# Varying a minibinder against an S24 family peptidase

The target is an S24 family peptidase from Atopobiaceae.

Target sequence: MYYVPGRAGQTMSVFGDNIARLRAEHDMSQRALAARLDITNGTVAAWETRDTLPDYSRIKRIAEIFDVSVPQLFARYIPSRSDEEFSSDEVRVYGKIAAGTPIEMEEGDYGFPCPSYLTRRHPKAFFLEVEGESMNRVLPNGCYALVDPERRRVTGGRAYAVCVNGYNATIKRVRVLENGIELDPDSTDPTFHPKIYDSTVPDTETVTIIGEVIWYTVPFDFGI

Starting binder sequence: MTKKEAFQKVREYRRAYKIYKKSGDEKALEDIEEFYNNVTEYLSYLDDEHRYIFFQLFAEIYK

Computed backbone of the complex, before any changes:
């Protein structure tokens, strides 16, 4: 017997959708699941039709009943039994890179998850918080850009974290020119313009390549 | 509580778990237990995508 959400398609959460799907896959009614959990039918129905969640102990029992991991109960498109798809490592997040030596600065013991396949390929990578709209076609304001400091050789058109005169790092697309460096925005805002740092001009600001941006993620409060 | 504050609770939990794993510190264990007792409250401030990330962070610590 399959549970079907209400006539208006009122399943409001991924968790509720997953409960209904897993019940159907196990030939389990809402009543049967409720009995397994020692709760009422109405409680299970609430999970499937409203944004109502069980306490954590019940979440664990539900995962055990359906032989899935707890994160899988909240995943839209990952009904996998393999643990390796969900493996991640903590990677340090920096909000600013101070003048001089950006890699040496730490903001406490703060980390953010990064898929392990990326940390294996880029073991020294770190997150830099993106500020502003100059790269908003690829890097939203407030996202965490994953920067690999071992990848400083410029390949034209790729994005790099850079410091100008040792001041705050920014992210731009970089091109090496015959007599300098061009930093290009990638933005929907036309007020951001390419900047050329010509080494033949007296008092030209110094551009330091920190590393290539190879990935990004968003902080947990993104989208407020 | 904001979404940011809910995720700050996961970060505090991860820090407490590291401390407890190293030393068995009783204060760290109390922080872990407080987190467990309030997980559903924290989730109530998160949309579906953030709930997935929340539990991914949480589950990775058991490895």
């Amino acid at each position: 017997m399959y549970y079907v959400p209400g006539r208006a398609g009122q399943t409001m959460s991924v968790f509720g959708d997953n409960i209904a799907r897993l019940r159907a896959e196990h030939d389990m009614s809402q009543r049967a699941l409720a009995a397994r959990l020692d709760i009422t039918n109405g409680t299970v129905a609430a999970w499937e039709t409203r944004d109502t969640l069980p306490d954590y102990s019940r979440i664990k029992r539900i995962a055990e009943i359906f032989d899935v991991s707890v994160p899988q109960l909240f995943a839209r498109y990952i009904p996998s039994r393999s643990d390796e798809e969900f493996s991640s490592d903590e990677v340090r997040v920096y909000g600013k890179i101070a003048a001089g030596t950006p890699i040496e600065m730490e903001e406490g013991d703060y980390g953010f998850p990064c898929p392990s396949y990326l940390t294996r390929r880029h073991p020294k990578a770190f997150f830099l918080e993106v500020e502003g709209e100059s790269m908003n076609r690829v890097l939203p304001n407030g996202c965490y850009a994953l920067v690999d400091p071992e990848r400083r050789r410029v390949t034209g058109g790729r994005a790099y974290a850079v410091c100008v005169n040792g001041y705050n790092a920014t992210i731009k697309r970089v091109r090496v020119l015959e007599n300098g460096i061009e930093l290009d925005p990638d933005s929907t805002d036309p007020t951001f313009h390419p900047k050329i740092y010509d080494s033949t001009v007296p008092d030209t600001e110094t551009v330091t390549i920190i590393g290539e941006v190879i990935w990004y993620t968003v902080p947990f409060d993104f989208g407020i | 509580m904001t979404k940011k504050e809910a995720f700050q609770k996961v970060r505090e939990y991860r820090r407490a778990y590291k401390i407890y794993k190293k030393s068995g510190d009783e204060k760290a264990l109390e922080d872990i237990e407080e987190f467990y007792n309030n997980v559903t409250e924290y989730l109530s401030y998160l949309d579906d995508e953030h709930r997935y990330i929340f539990f991914q962070l949480f589950a990775e610590i058991y490895k």

All structures and binding effects here are computed predictions, not measurements.

## 1. R14E and R51L

Binder R14, on helix 1, has no steady target contact, while R51, on helix 3, forms a salt bridge with target D51 and lies against L53 and F74. When introduced into this binder, R14E and R51L are predicted to impair binding, so the start remains the incumbent, our best design so far.

The mutant cannot be placed confidently on the target. Leucine cannot form the salt bridge, a plausible cost, though R14E may also contribute.

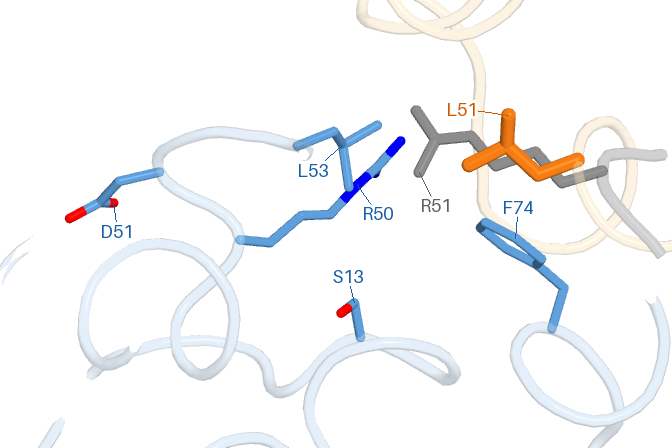
R51L is shown with the old side chain gray, the new one orange, and target D51, L53 and F74 blue. These views use one predicted model apiece and draw its polar contacts as dashes; the description keeps to bonds found in a majority of the models.

## 2. E60M

Binder E60, on helix 3, makes no consistent contact. For E60M, predicted binding is higher, and this design becomes the incumbent.

M60 rests against target E90, and the pose shifts: binder K18 pairs with target D109, binder Y36 meets target Y56, and binder Q56 hydrogen-bonds to target S88. A neutral side chain probably approaches acidic E90 more easily than glutamate does.

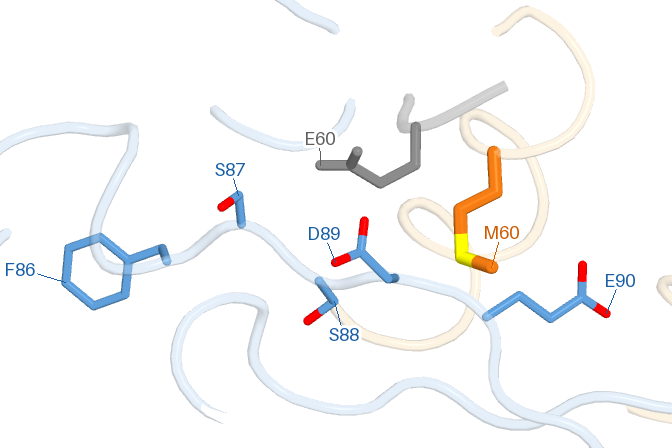
E60M is shown beside target S88, D89 and E90.

## 3. H50M and F55W

On helix 3, binder H50 touches target F220, and binder F55 nestles among target Y56, V70, P71 and F74. With H50M and F55W installed, the design is expected to be far inferior to the incumbent.

No reliable pose emerges. Tryptophan may be too large for that hydrophobic pocket, but the two mutations cannot be judged separately.

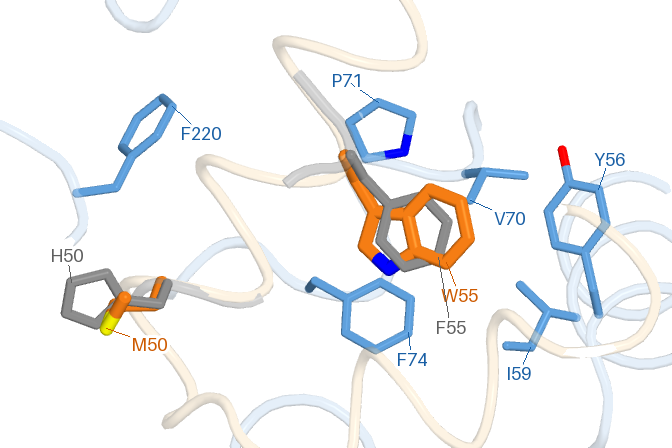
F55W and H50M are laid onto the earlier pose, with target Y56, V70, P71, F74 and F220.

## 4. F55L

F55L alone changes the binder's ring in that same pocket. The prediction classifies this mutant as strongly affinity-reducing.

Its placement is uncertain. Leucine is still hydrophobic, so the pocket seems to need phenylalanine's size or flat shape as well.

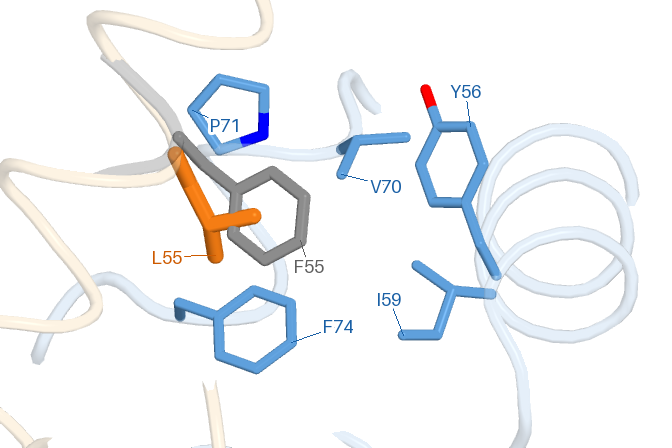
F55L is laid onto the earlier pose among target Y56, V70, P71 and F74.

## 5. L43S and R51K

Binder L43, on helix 2, leans on target L53. Binder R51 contacts target D51, L53 and F74, close to the like charge of target R7. For the binder carrying L43S and R51K, modelled association is heavily disfavored relative to the incumbent.

There is no trustworthy pose to inspect. Serine gives up hydrophobic bulk and lysine lacks arginine's flat tip, so both could loosen packing around target L53.

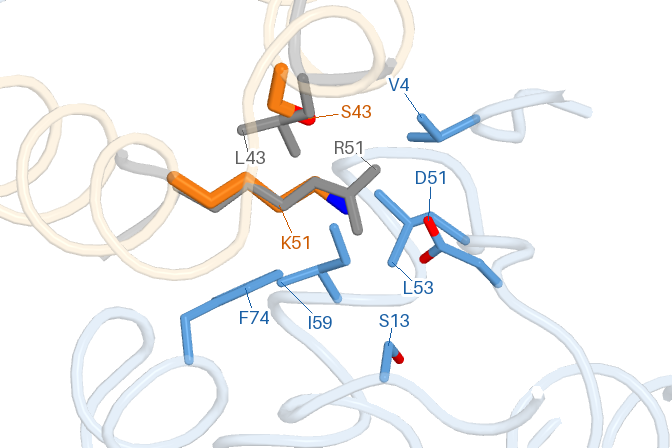
R51K and L43S are laid onto the earlier pose near target D51, L53 and F74.

## 6. S44R and R51M

Binder S44, on helix 2, only grazes target V4, while binder R51 holds its salt bridge to target D51. Against the target, S44R with R51M makes for a much worse predicted binder.

The bound arrangement is unresolved. Methionine, like leucine earlier, removes the charge at position 51, though the bulky new R44 could also interfere.

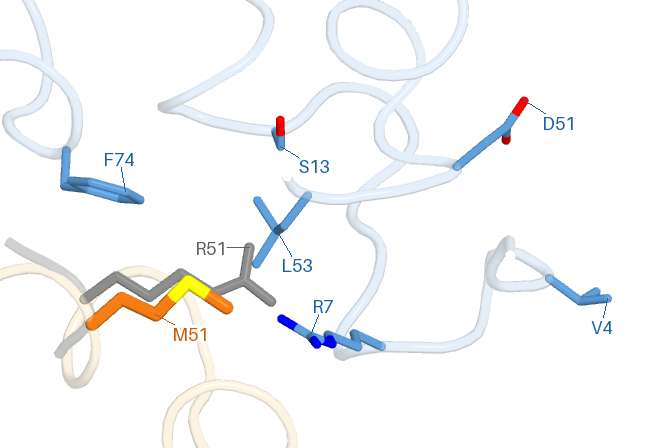
R51M is shown with target R7, D51, L53 and F74.

## 7. T40Y and D48F

Binder T40, on helix 2, touches target L53 and hydrogen-bonds to the P54 backbone. Binder D48, on helix 3, pairs with target R7, lies against S13 and V14, and hydrogen-bonds to Q10 and the V14 backbone. Introduced together, T40Y and D48F severely impair predicted binding.

No dependable complex results. Both mutations put large rings where small polar groups meet the target's backbone, probably sacrificing hydrogen bonds and fit.

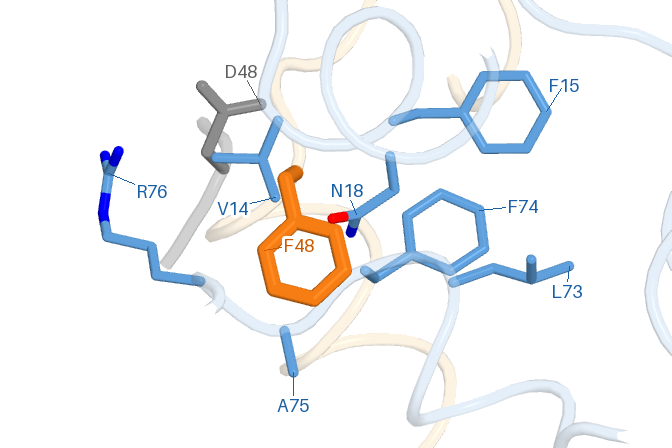
D48F is laid onto the earlier pose near target V14, F15 and R76.

## 8. F55M

F55M puts a flexible chain where the binder's ring meets target Y56, V70, P71 and F74. For this mutation, computed binding is far lower than the incumbent's.

Its pose is again uncertain. Taken with leucine, methionine suggests that hydrophobicity alone does not satisfy this pocket.

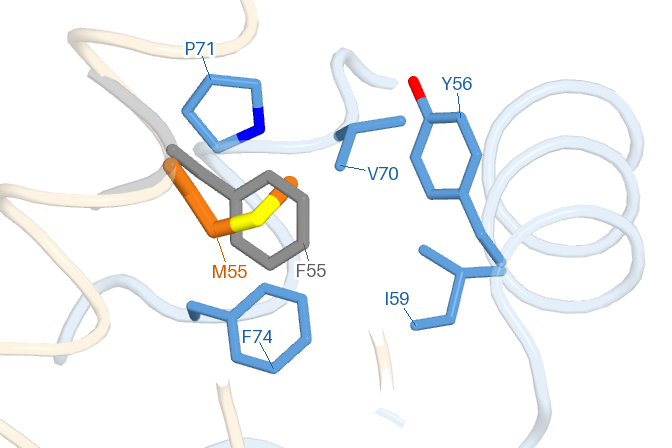
F55M is laid onto the earlier pose among target Y56, V70, P71 and F74.

## 9. Y62E

Binder Y62, late in helix 3, has no lasting target contact. With Y62E installed, the design is predicted to be a superior binder and becomes the incumbent.

E62 makes no lasting contact either, so the contacts do not explain the gain.

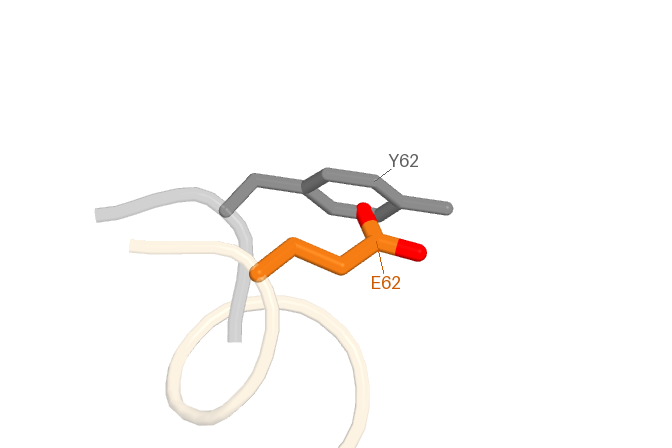
Y62E is shown with no target residue close enough to draw.

## 10. D48M and Q56V

Binder D48 now touches target V14 and hydrogen-bonds to its backbone. Binder Q56, on helix 3, hydrogen-bonds to target S88 and rests on P113. The D48M and Q56V mutant is classified by prediction as strongly affinity-reducing.

It finds no convincing pose. Neither new side chain can reproduce the old hydrogen bond, and either loss might matter.

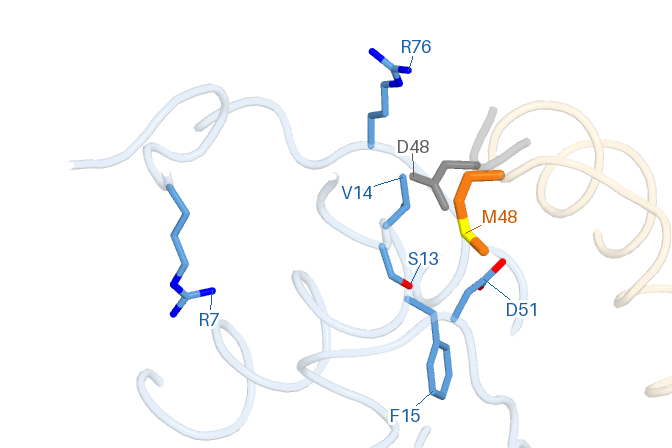
D48M is shown with target S13, V14 and R76.

## 11. D48Y

D48Y alone replaces the binder aspartate that engages the backbone of target V14. For the binder carrying it, predicted association is strongly disfavored relative to the incumbent.

No new contacts can be assigned confidently. This design isolates position 48, suggesting that its small size, its carboxylate or both are important.

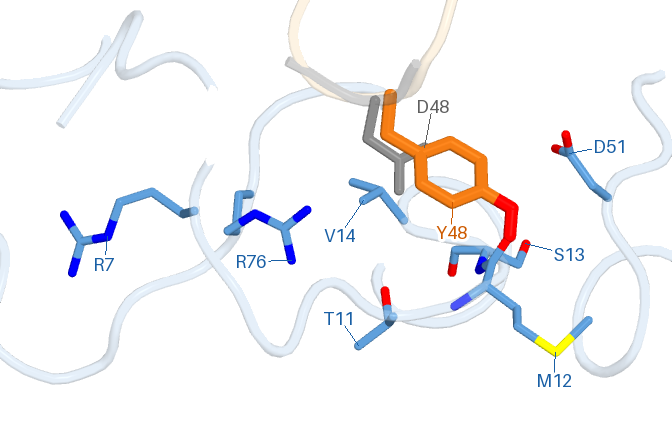
D48Y is shown with target R7, S13, V14 and R76.

## 12. L46V and Y52W

Binder L46, in a loop, has no steady contact, while Y52, on helix 3, covers target P71, F74 and A75. Against the target, L46V with Y52W makes for a worse predicted binder.

V46 stays unengaged, and W52 loses target P71. As the pose shifts, binder K4 and I53 reach target D221 and F220 respectively, but binder M60 leaves target P113. The larger ring may fit less well, although it is not tested alone.

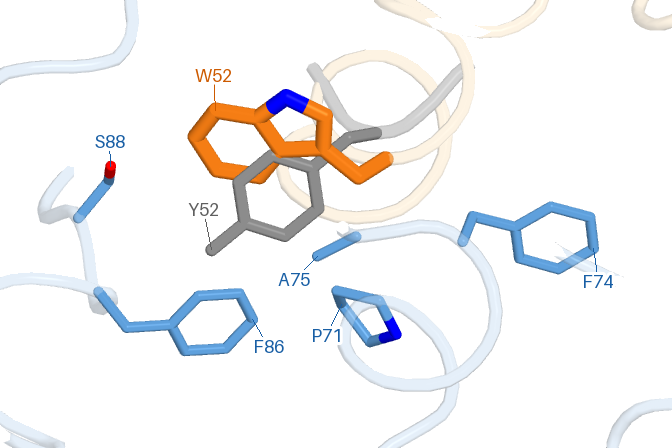
Y52W is shown with target P71, F74 and A75.

## 13. Y36Q and M60L

Binder Y36, on helix 2, touches target Y56, and binder M60 lies against target S88, E90 and P113. When introduced, Y36Q and M60L have essentially no effect on predicted binding, and the incumbent stays.

Q36 still meets target Y56, L60 trades target P113 for D89, and binder K4 gains target D221. Both positions appear to tolerate some variation.

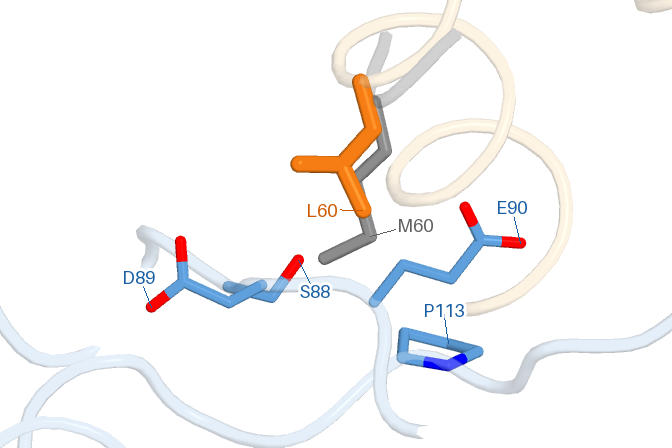
M60L is shown with target S88, D89, E90 and P113.

## 14. R15E and F58D

Binder R15, on helix 1, touches target G108, and binder F58, on helix 3, rests on target Y56. For R15E with F58D, predicted binding is much higher, giving a new incumbent.

E15 hydrogen-bonds to the backbone of target G108, while D58 both touches and hydrogen-bonds to target Y56. The pose shifts, bringing binder F7 onto target D221 and I224 and binder V10 onto target F220, while binder L43 leaves target L53. Either hydrogen bond or the repositioning could account for the gain.

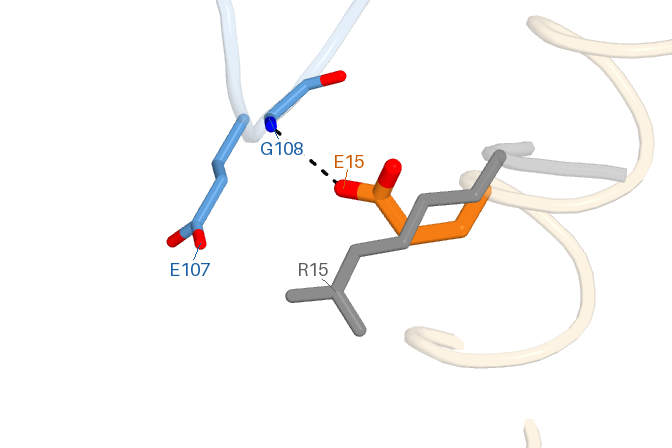
R15E is shown near target E107 and G108, with the old binder laid onto the new pose.

## 15. R51K

Binder R51 still pairs with target D51 and lies across L53 and F74. With R51K installed, the design is expected to be an inferior binder.

K51 keeps those partners, and binder T40 gains target L53. However, binder D48 now sits near the like-charged target D51, and binder R14, E15 and K18 lose polar contacts with target G108 or D109. Charge alone seems insufficient, and arginine's broader tip may position the binder better.

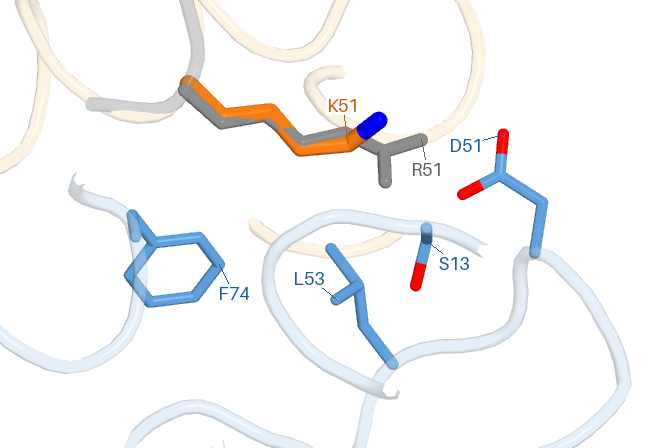
R51K is shown with target D51, L53 and F74.

## 16. Q56T and L57P

On helix 3, binder Q56 contacts target S88 and P113, and binder L57 touches target F112 and P113. The prediction classifies Q56T with L57P as strongly affinity-reducing.

T56 merely brushes target P71, and P57 has no steady contact. The pose shifts, and binder F7 and V10 lose their contacts with the target's tail. Proline lacks the backbone NH that helices use for hydrogen bonding, so it may distort helix 3, though Q56T could share the blame.

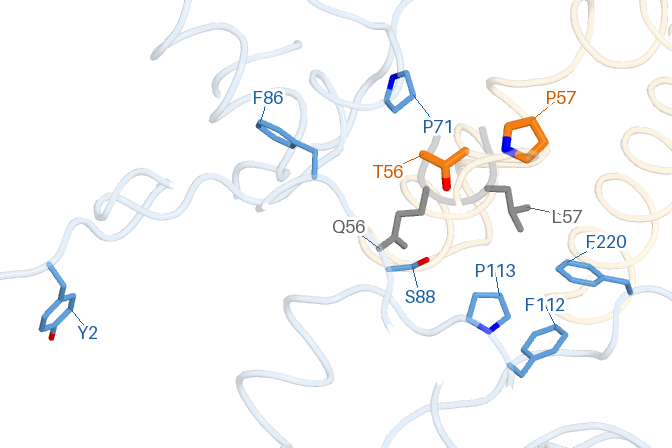
Q56T and L57P are shown with target P71, S88, F112 and P113.

## 17. R14G and D58M

Binder R14 now forms a salt bridge with target D109 and hydrogen-bonds to the G111 backbone. Binder D58 touches and hydrogen-bonds to target Y56. For the binder carrying R14G and D58M, predicted association is favored over the incumbent, which it replaces.

G14 makes no steady contact, and M58 lies against target Y56. In the shifted pose, binder T40 and L43 meet target L53, and L43 also reaches target F74. Binder F7 leaves target D221 and I224, and binder R11 loses its salt bridge to D221. Better seating of helix 2 may outweigh the lost polar contacts, but neither mutation can be credited alone.

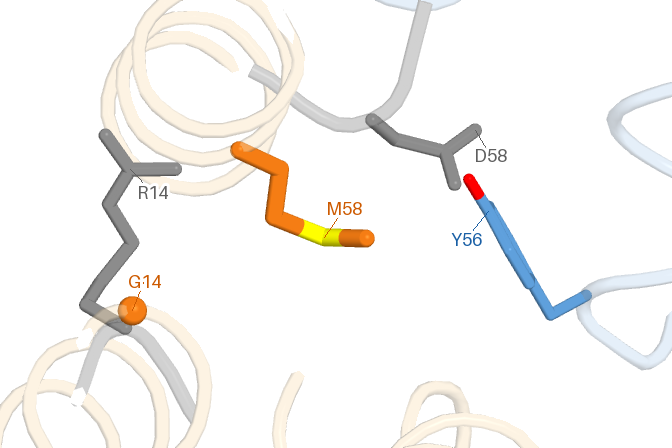
R14G and D58M are shown with target Y56, the old binder laid onto the new pose.

## 18. M58V and K63T

Binder M58 rests on target Y56, and the binder's terminal K63 touches target F86. Against the target, M58V with K63T makes for a worse predicted binder.

V58 scarcely reaches target Y56, and T63 has no steady contact. Both replacements may simply be too short.

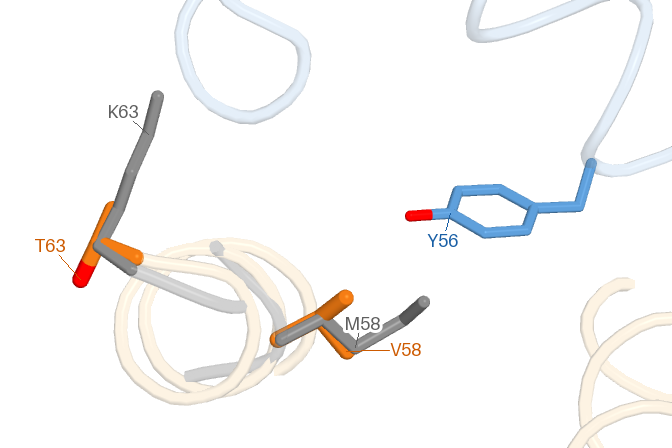
K63T and M58V are shown with target Y56, the old binder laid onto the new pose.

## What this target wants

The best design overall is design 17, which is predicted to bind far better than the start, with a confidently modelled interface. Relative to the start, it carries R14G, R15E, F58M, E60M and Y62E.

Final binder sequence: MTKKEAFQKVREYGEAYKIYKKSGDEKALEDIEEFYNNVTEYLSYLDDEHRYIFFQLMAMIEK

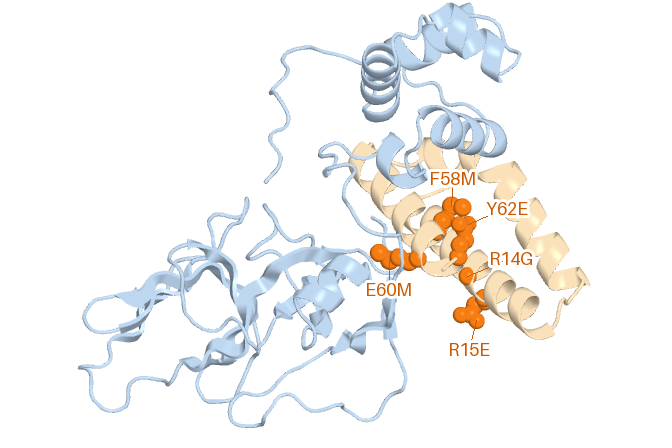
The final complex shows the target pale blue, the binder pale orange, and side chains that differ from the start as orange spheres.

The predictions favor an interface built on binder helix 3. They prefer phenylalanine at 55, among target Y56, V70, P71 and F74; arginine at 51, pairing with target D51; and aspartate at 48, meeting the backbone of target V14. In the final model, binder D48 and E49 also pair with target R76. Paired mutations give weaker support for keeping binder Y52 against target P71, and binder T40 and L43 against target L53.

Around this core, the predictions favor a neutral, hydrophobic residue at binder position 60, with methionine and leucine apparently comparable. Position 58 accepts varied chemistry that reaches target Y56, and glutamate is preferred to tyrosine at 62 for reasons the contacts do not show. Binder F7, R11, L57 and I61 complete the modelled interface around target F220.

The predictions argue against replacing the binder's F55 ring with an aliphatic chain, putting bulk at 48, or exchanging R51 even for lysine. More tentatively, they disfavor tryptophan at 52 or 55 and proline within helix 3.